# Minibinder edits against Pseudomonas L-asparaginase 2

The target is L-asparaginase 2 from Pseudomonas.

Target sequence: MTLPLPSRTSHKVALLEASLSADALLVEQLVRLGYEGLVIAGFGAGHLSELWAEVLQPIAAKIPVIVGSRTGAGSTAFNTYGFKGGEIDLTRKGLHMSGFLCPRKARLLLWLLIGCGQQSRLKNFLRDLSVGG

Starting binder: SEIFEVDGFVVEVVESDDGKTVTLYIYDKDDVDPDDPDSDHSLASMEIPLEKSEEYIESLKGLN

Backbone model:
């Protein structure tokens, strides 16, 4: 996919691992510090605790938030688990599931898109990149 | 051309024939076939003026 000329190089995208973070409320500080994107390495097939899901919902309305698997292997689940913090719940809350992209790749993708002003196309890029070629 | 890695991607930097621009080609490292390099397809590409390219490339490398 051809990206337009990037207009920004100093914007910030965070990558956090859910199991290593002491408190989901710390992510609110990232928005205040000017972070423009967020990737969470979640449990199993890309799941979060109910607390993390609730904290991330208002943040996802402000900046793009992607959830991947902290294992870095396989795909995140799609349309499989309905519990709070499962992928159905996260998608309803405006979060994006990374699919086959590991959290590190998802962070780079998001950084590229934001720098080019293409963050509105994130869902399309995640679909195209996570399916493989 | 220059080649480097960032977070499981391979980035190839190709200068234009007139030297005024560079094109970055971004490949998923897991999709690169060393036995058939002509089959490699970039996931994304962008063309950047030469005078802006060094700053952008350094920013991209700093994401590691």
């Amino acid at each position: 996919m051809t990206l337009p000329l990037p207009s920004r190089t100093s914007h910030k995208v965070a990558l956090l691992e859910a199991s290593l973070s002491a408190d989901a409320l710390l992510v609110e500080q990232l928005v205040r510090l000017g972070y423009e994107g967020l990737v969470i390495a979640g449990f199993g097939a890309g799941h979060l605790s109910e607390l993390w899901a609730e904290v991330l919902q208002p943040i996802a309305a402000k900046i793009p938030v992607i959830v991947g698997s902290r294992t870095g292997a396989g795909s995140t689940a799609f349309n499989t688990y309905g519990f709070k913090g499962g992928e159905i719940d996260l998608t309803r809350k405006g979060l994006h599931m990374s699919g086959f992209l590991c959290p590190r790749k998802a962070r780079l993708l998001l950084w590229l898109l934001i720098g080019c002003g293409q963050q509105s196309r994130l869902k399309n890029f995640l679909r195209d990149l996570s399916v493989g070629g | 051309s220059e080649i480097f890695e960032v977070d499981g991607f391979v980035v190839e930097v190709v200068e234009s024939d007139d030297g005024k621009t560079v094109t970055l080609y971004i490949y998923d490292k897991d999709d690169v076939d060393p036995d058939d390099p002509d089959s490699d397809h970039s996931l994304a590409s962008m063309e950047i003026p030469l005078e802006k390219s060094e700053e952008y490339i350094e920013s991209l490398k700093g994401l590691n």

All structures here are computed, and each effect on binding reflects a prediction model's assessment of the interface, not a measurement.

## 1. A44V

Binder A44, in strand 4, rests against target L3. What happens when it grows to valine?

Predicted binding is essentially unchanged, so the starting design remains the reference, the best design so far. V44 still touches L3, and neighboring binder S45 gains a hydrogen bond to target T2. The extra methyl groups seem to fit without adding much.

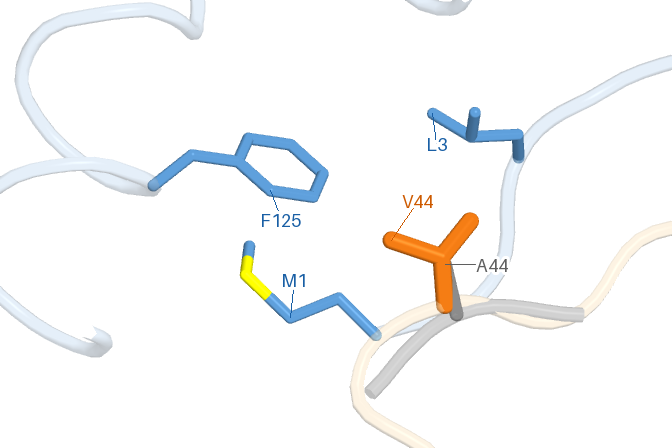
A44V near target M1, L3 and F125, with the old side chain in gray, the new one in orange and target residues in blue. Only one of the repeated predictions is pictured each time, with dashes for its possible hydrogen bonds; the discussion ignores those that don't recur across predictions.

## 2. I48E

Further along strand 4, binder I48 lies against target L5 and P6. Can glutamate take its place?

The mutant is strongly disfavored by the calculation and is set aside. The model cannot place it reliably on the target. Leucine and proline offer a carboxylate nothing in return for the water it must shed, which probably explains the loss.

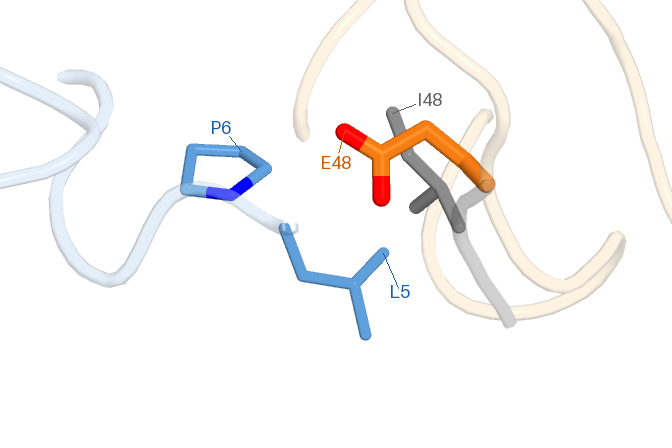
I48E beside target L5 and P6.

## 3. V6I and L60K

Binder V6, in strand 1, contacts target L108, while binder L60, in the helix, contacts target W111. How does the design respond to isoleucine at 6 and lysine at 60?

The result is a large predicted loss, with no dependable bound structure, and the reference stands. Putting a charge in place of a leucine that covers tryptophan is the likelier cause, although the two edits are not tested apart.

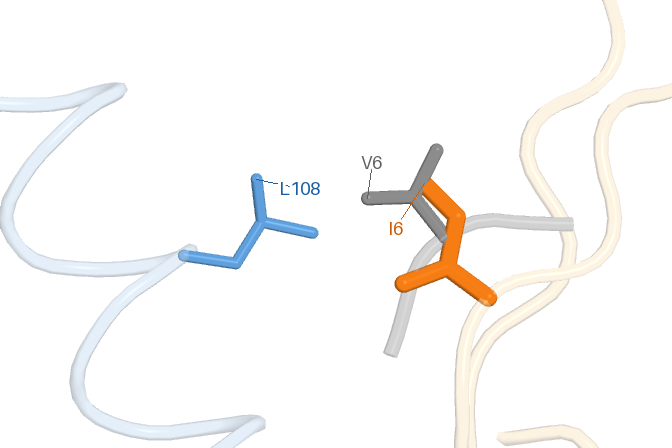
V6I, overlaid on the reference structure, with target L108.

## 4. L63A

Near the end of the helix, binder L63 touches target W111 and hydrogen-bonds through its backbone to target R107. What does trimming it to alanine do?

This edit is predicted to improve binding, and the mutant becomes the reference. A63 keeps both interactions, while binder D7 now reaches target L108 and binder L60 reaches target L112. The smaller side chain may let the binder settle closer to the target's helix.

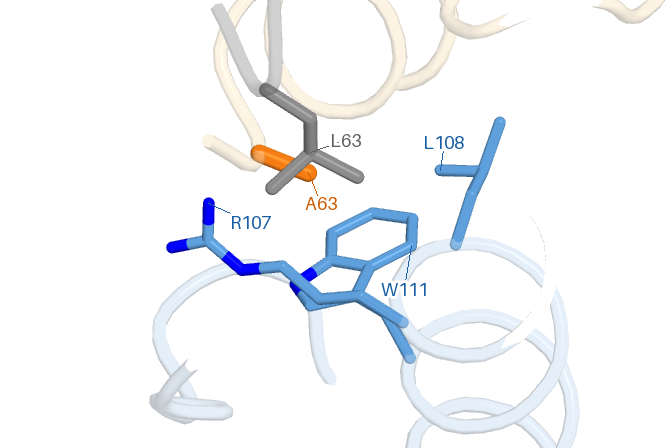
L63A with target R107, L108 and W111.

## 5. M46L

Binder M46, in strand 4, lies across target L3 and P6. How does branched leucine compare with flexible methionine?

The calculation rates them about equally, and the reference keeps M46. L46 touches P6 but no longer L3. A nonpolar side chain of similar volume appears to be enough, even with a somewhat different fit.

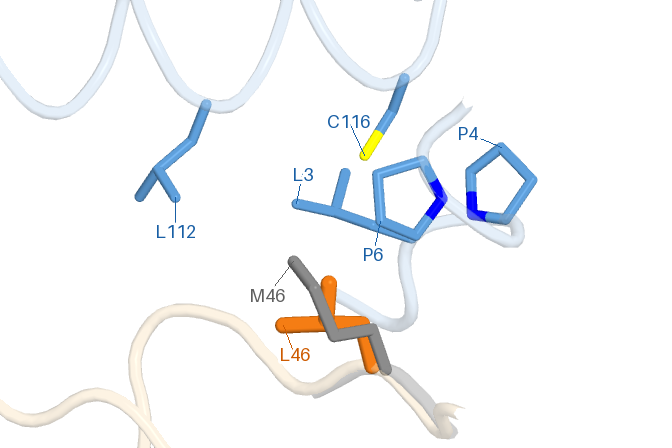
M46L among target L3, P4, P6, L112 and C116.

## 6. A44V

Binder A44 still contacts target L3, but the reference now carries A63. What does valine at 44 do in this setting?

It brings a predicted gain and joins A63 in the new reference. As in mutant 1, V44 touches L3 and binder S45 gains a hydrogen bond to target T2. These contacts do not explain the different outcome, but the comparison suggests that an edit's value can depend on the rest of the sequence.

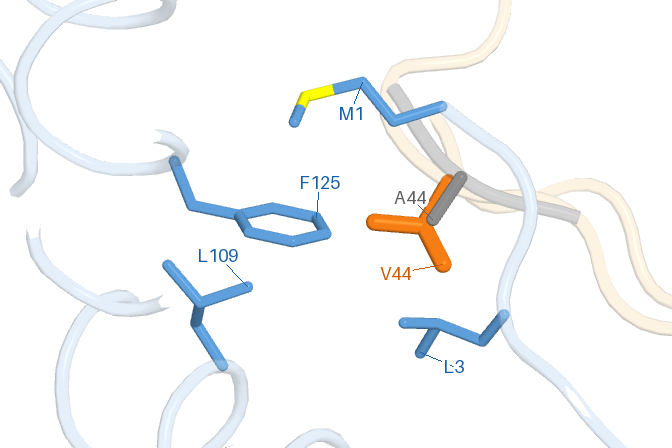
A44V with target M1, L3, L109 and F125.

## 7. F9E

The ring of binder F9, in strand 2, sits against target K105 and L108. How does glutamate fare between a lysine and a leucine?

It is expected to reduce affinity sharply and is not kept. No trustworthy complex emerges. Although glutamate could in principle pair with K105, this position probably needs to cover L108 and the lysine's hydrocarbon stem.

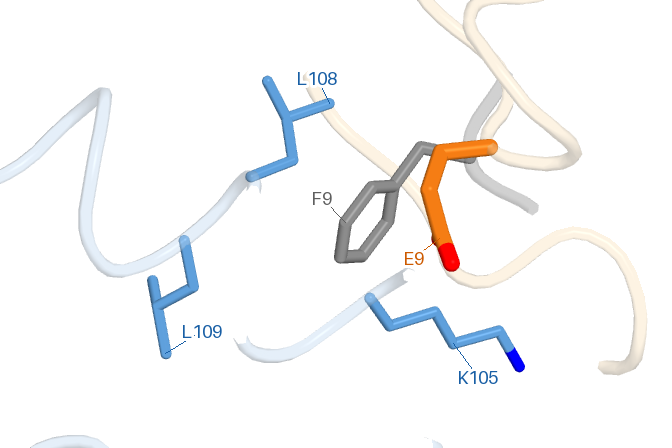
F9E, overlaid on the reference structure, with target K105, L108 and L109.

## 8. D30K

Binder D30, in a loop, forms a salt bridge with target K105. What follows from reversing its charge?

Predicted binding hardly moves, and the reference stays. K30 only grazes target G132 and G133, and binder D7 loses contact with target L108. The bridge seems dispensable, perhaps because binder D28 also pairs with K105 and a loop lysine can turn away.

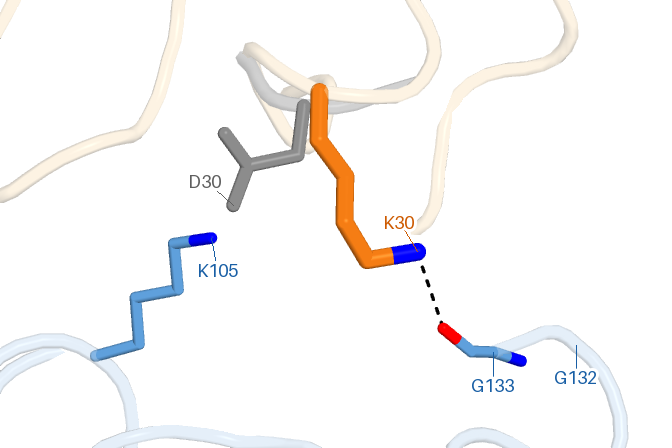
D30K with target K105, G132 and G133.

## 9. D28E

Binder D28, in the same loop, both leans on target K105 and forms a salt bridge with it. Does it matter if the acid is one carbon longer?

The edit is predicted to impair binding, so D28 is retained. E28 keeps the salt bridge but not the close packing. Binder D30 also loses its bridge to K105, and binder D7 its contact with target L108. The longer side chain likely disturbs the local fit despite having the same charge.

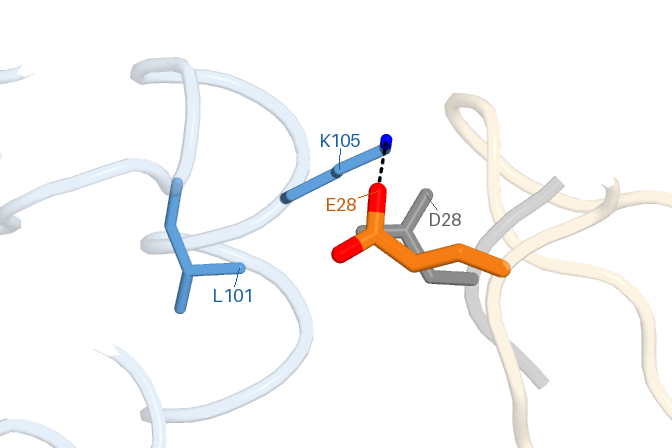
D28E with target L101 and K105.

## 10. D7S and S59E

Binder D7, in a loop, touches target R104 and L108 and forms a salt bridge with target R107. Binder S59, in the helix, contacts target T9 and W111. What if 7 becomes serine and 59 glutamate?

The calculation strongly disfavors the pair, leaving the reference in place. Both new residues keep their packing partners, but the R107 bridge disappears and binder A63 loses contact with W111. A larger, charged residue beside the tryptophan may displace the helix end, though either edit could be responsible.

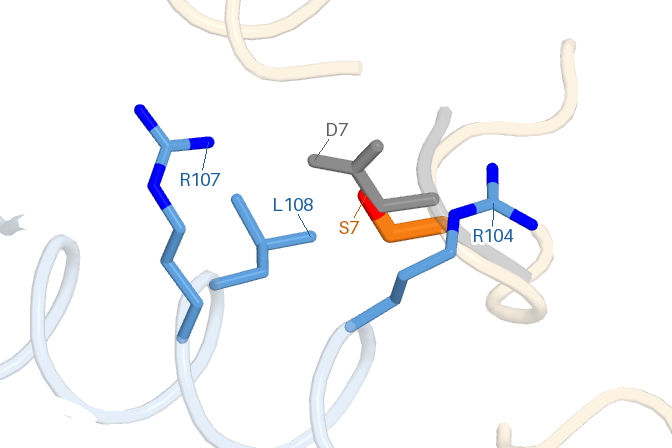
D7S with target R104, R107 and L108.

## 11. M46F and Y56M

In this reference, binder M46 touches target L3, and binder Y56, in the helix, contacts target P6, T9 and W111. What comes of adding a ring at 46 while removing the one at 56?

A large loss is predicted, and neither edit is kept. The model finds no convincing binding arrangement. Phenylalanine may crowd the strand, methionine may fail to replace tyrosine's broad face, or both.

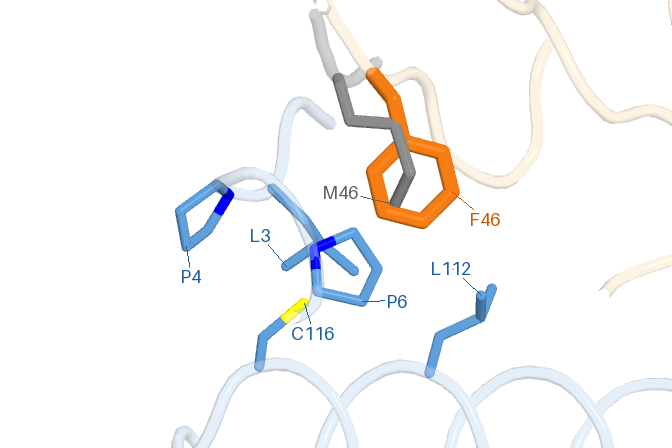
M46F among target L3, P4, P6, L112 and C116.

## 12. V44G

Binder V44 packs against target L3. What happens with no side chain at all?

Glycine is expected to reduce affinity greatly, so valine stays. G44 merely brushes target M1, binder I26 loses target L112, and the hydrogen bond from binder S45 to target T2 disappears. Glycine probably leaves a gap and loosens the strand that pairs with the target's N-terminal backbone.

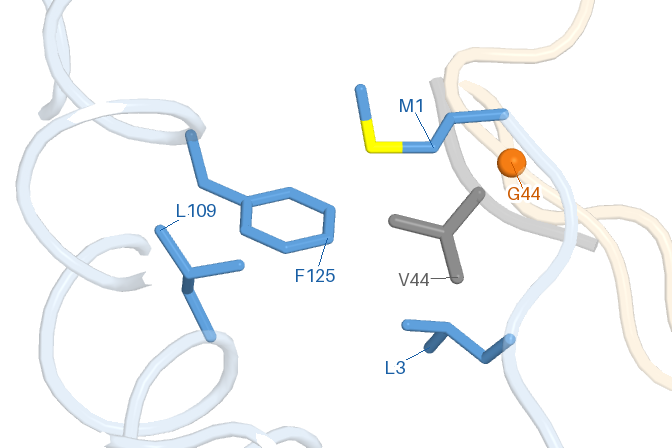
V44G with target M1, L3, L109 and F125.

## 13. F9L and A63L

Binder F9 contacts target K105 and L108. Binder A63 touches target W111 and makes a backbone hydrogen bond to target R107. How does leucine at both positions perform?

The pair is favored by the calculation and gives the new reference, which retains V44. Binder L9 keeps K105 and L108 and also reaches target L109. L63 touches W111 without the backbone bond, and binder D30 loses its bridge to K105.

This sequence differs from mutant 1, which only matched the start, by F9L alone. That points to leucine at 9, which may nestle among the target's leucines better than a flat ring.

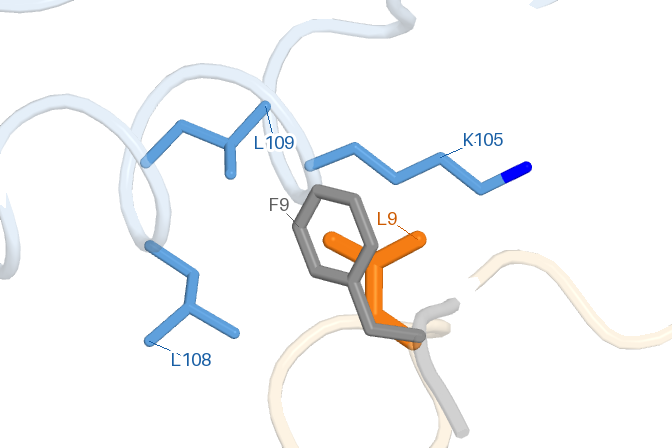
F9L with target K105, L108 and L109.

## 14. L63K

The restored binder L63 rests on target W111. Can lysine do the same job?

The answer is a predicted loss, and L63 remains. K63 touches W111 and target L108, but brings its positive charge close to target R107. Repulsion likely outweighs the added contact, a cost that neither leucine nor alanine incurs.

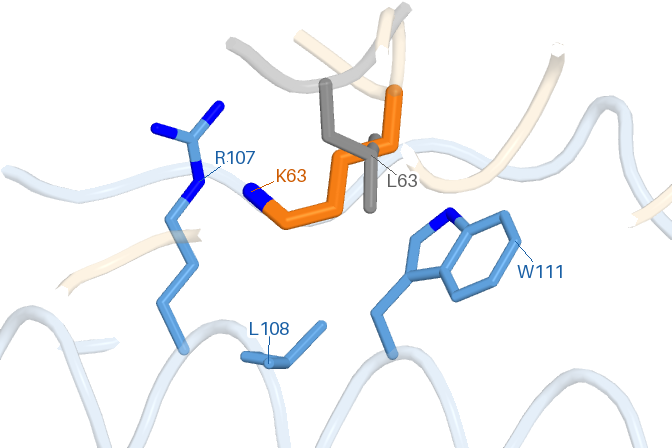
L63K with target R107, L108 and W111.

## 15. Y56F

Binder Y56 lies against target P6, T9 and W111. What is the effect of removing just its hydroxyl?

The mutant is disfavored by the calculation, so the reference keeps tyrosine. F56 touches the same residues, and the contacts do not account for the loss. The hydroxyl may help through solvation or by positioning the ring.

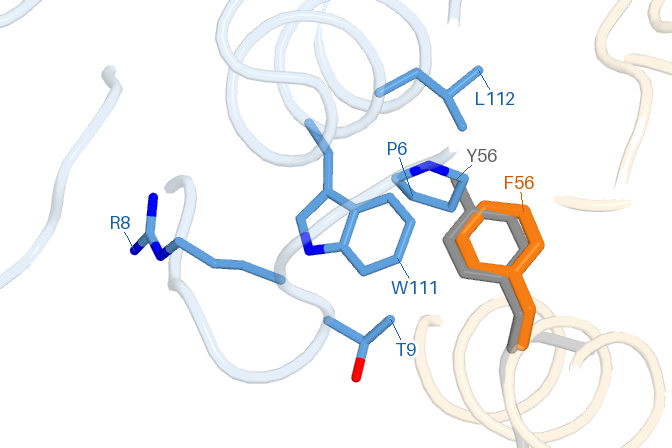
Y56F with target P6, R8, T9, W111 and L112.

## 16. M46W and L60V

Binder M46 contacts target L3 and P6, and binder L60 contacts target W111. What happens when the first grows to tryptophan and the second shrinks to valine?

Together they are predicted to impair binding severely and are dropped. The binder's placement becomes unreliable. As in mutant 11, a ring at 46 may be too bulky, but valine also has less reach than leucine and suits a helix less well, so the cause stays open.

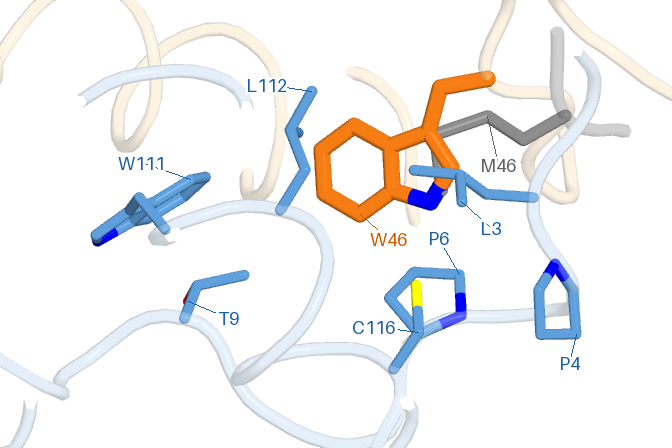
M46W among target L3, P4, P6, T9, W111, L112 and C116.

## 17. D7N and V44I

Binder D7 touches target R104 and L108, forms a salt bridge with target R107 and hydrogen-bonds to the L108 backbone. Binder V44 now contacts target L3 and F125. How do asparagine at 7 and isoleucine at 44 compare?

Expected affinity is about level, and the reference is unchanged. N7 keeps the packing but trades the bridge and the L108 bond for hydrogen bonds to the backbone of target R104 and K105. I44 additionally reaches target L109 and L112. Both edits may be neutral, or they may offset each other.

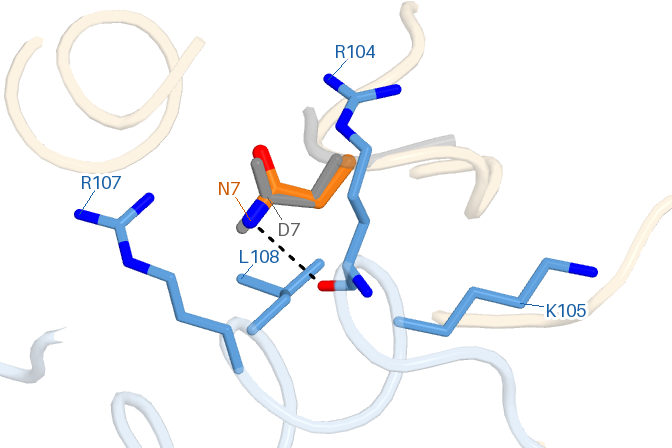
D7N with target R104, K105, R107 and L108.

## 18. I48F

Binder I48 sits against target L5 and P6. How does a larger, aromatic side chain fare there?

Phenylalanine is expected to reduce affinity and is not adopted. F48 touches the same partners, while binder V44 gains target L112 and binder L9 loses target L109. The ring may shift the binder slightly. Together with I48E, this suggests that shape matters here as well as nonpolar character.

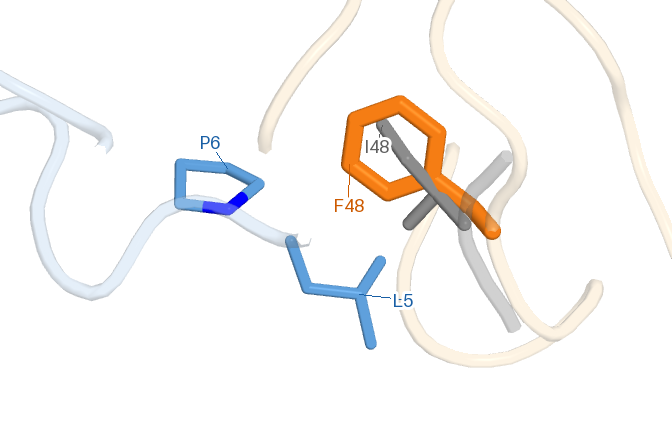
I48F beside target L5 and P6.

## 19. M46I

Binder M46 spans target L3 and P6. What does isoleucine do in its place?

There is no appreciable predicted change, so methionine stays. I46 preserves both contacts. As with leucine, a medium-sized aliphatic side chain seems to serve about equally well.

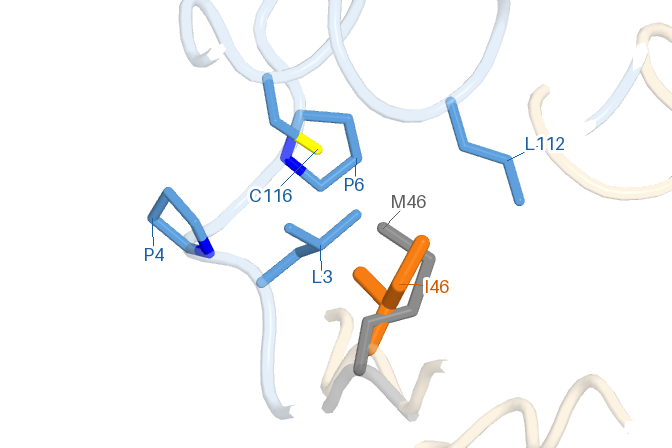
M46I among target L3, P4, P6, L112 and C116.

## What the predictions favor

The best design overall is mutant 13, which differs from the start by F9L and A44V. Its interface is modelled with confidence, and it is predicted to bind far better than the starting design.

Final binder: SEIFEVDGLVVEVVESDDGKTVTLYIYDKDDVDPDDPDSDHSLVSMEIPLEKSEEYIESLKGLN

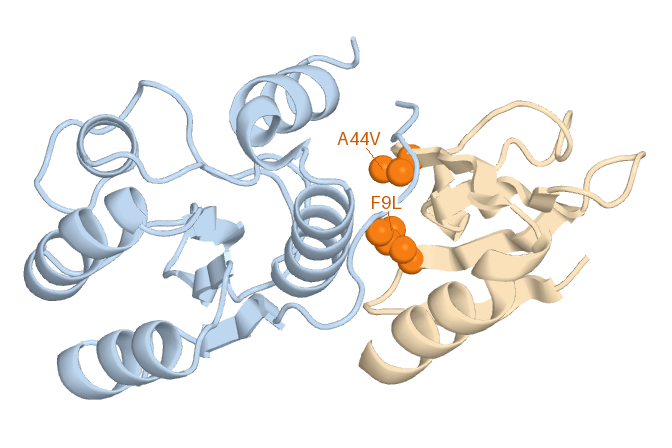
The whole final complex, with the target in pale blue, the binder in pale orange and the side chains that differ from the start as orange spheres.

The predictions favor a binder strand running along the target's N-terminus, with the backbones of binder L43 and S45 hydrogen-bonded to target M1 and L3. Its side chains do best when nonpolar and moderate in size: valine, or possibly isoleucine, at 44; methionine, leucine or isoleucine at 46; and isoleucine at 48. Glycine at 44 and glutamate or phenylalanine at 48 are disfavored. Rings at 46 are suspect, though tested only alongside other edits.

On the target's helix, leucine is the preferred residue at binder position 9, covering target K105, L108 and L109, with binder V6 and I26 meeting target L108 and L112. Target W111 is covered by binder Y56, S59, L60 and L63. Tyrosine is favored over phenylalanine at 56, and position 63 accommodates leucine or alanine.

Charge is best kept at the edges, where binder D28 pairs with target K105 and binder D7 with target R107. The short acid is preferred at 28, while the charge at 30, and perhaps at 7, appears dispensable. The calculations argue against an acid at 9, a lysine at 63 beside target R107 and, less certainly, charged residues at 59 or 60 against the target's tryptophan.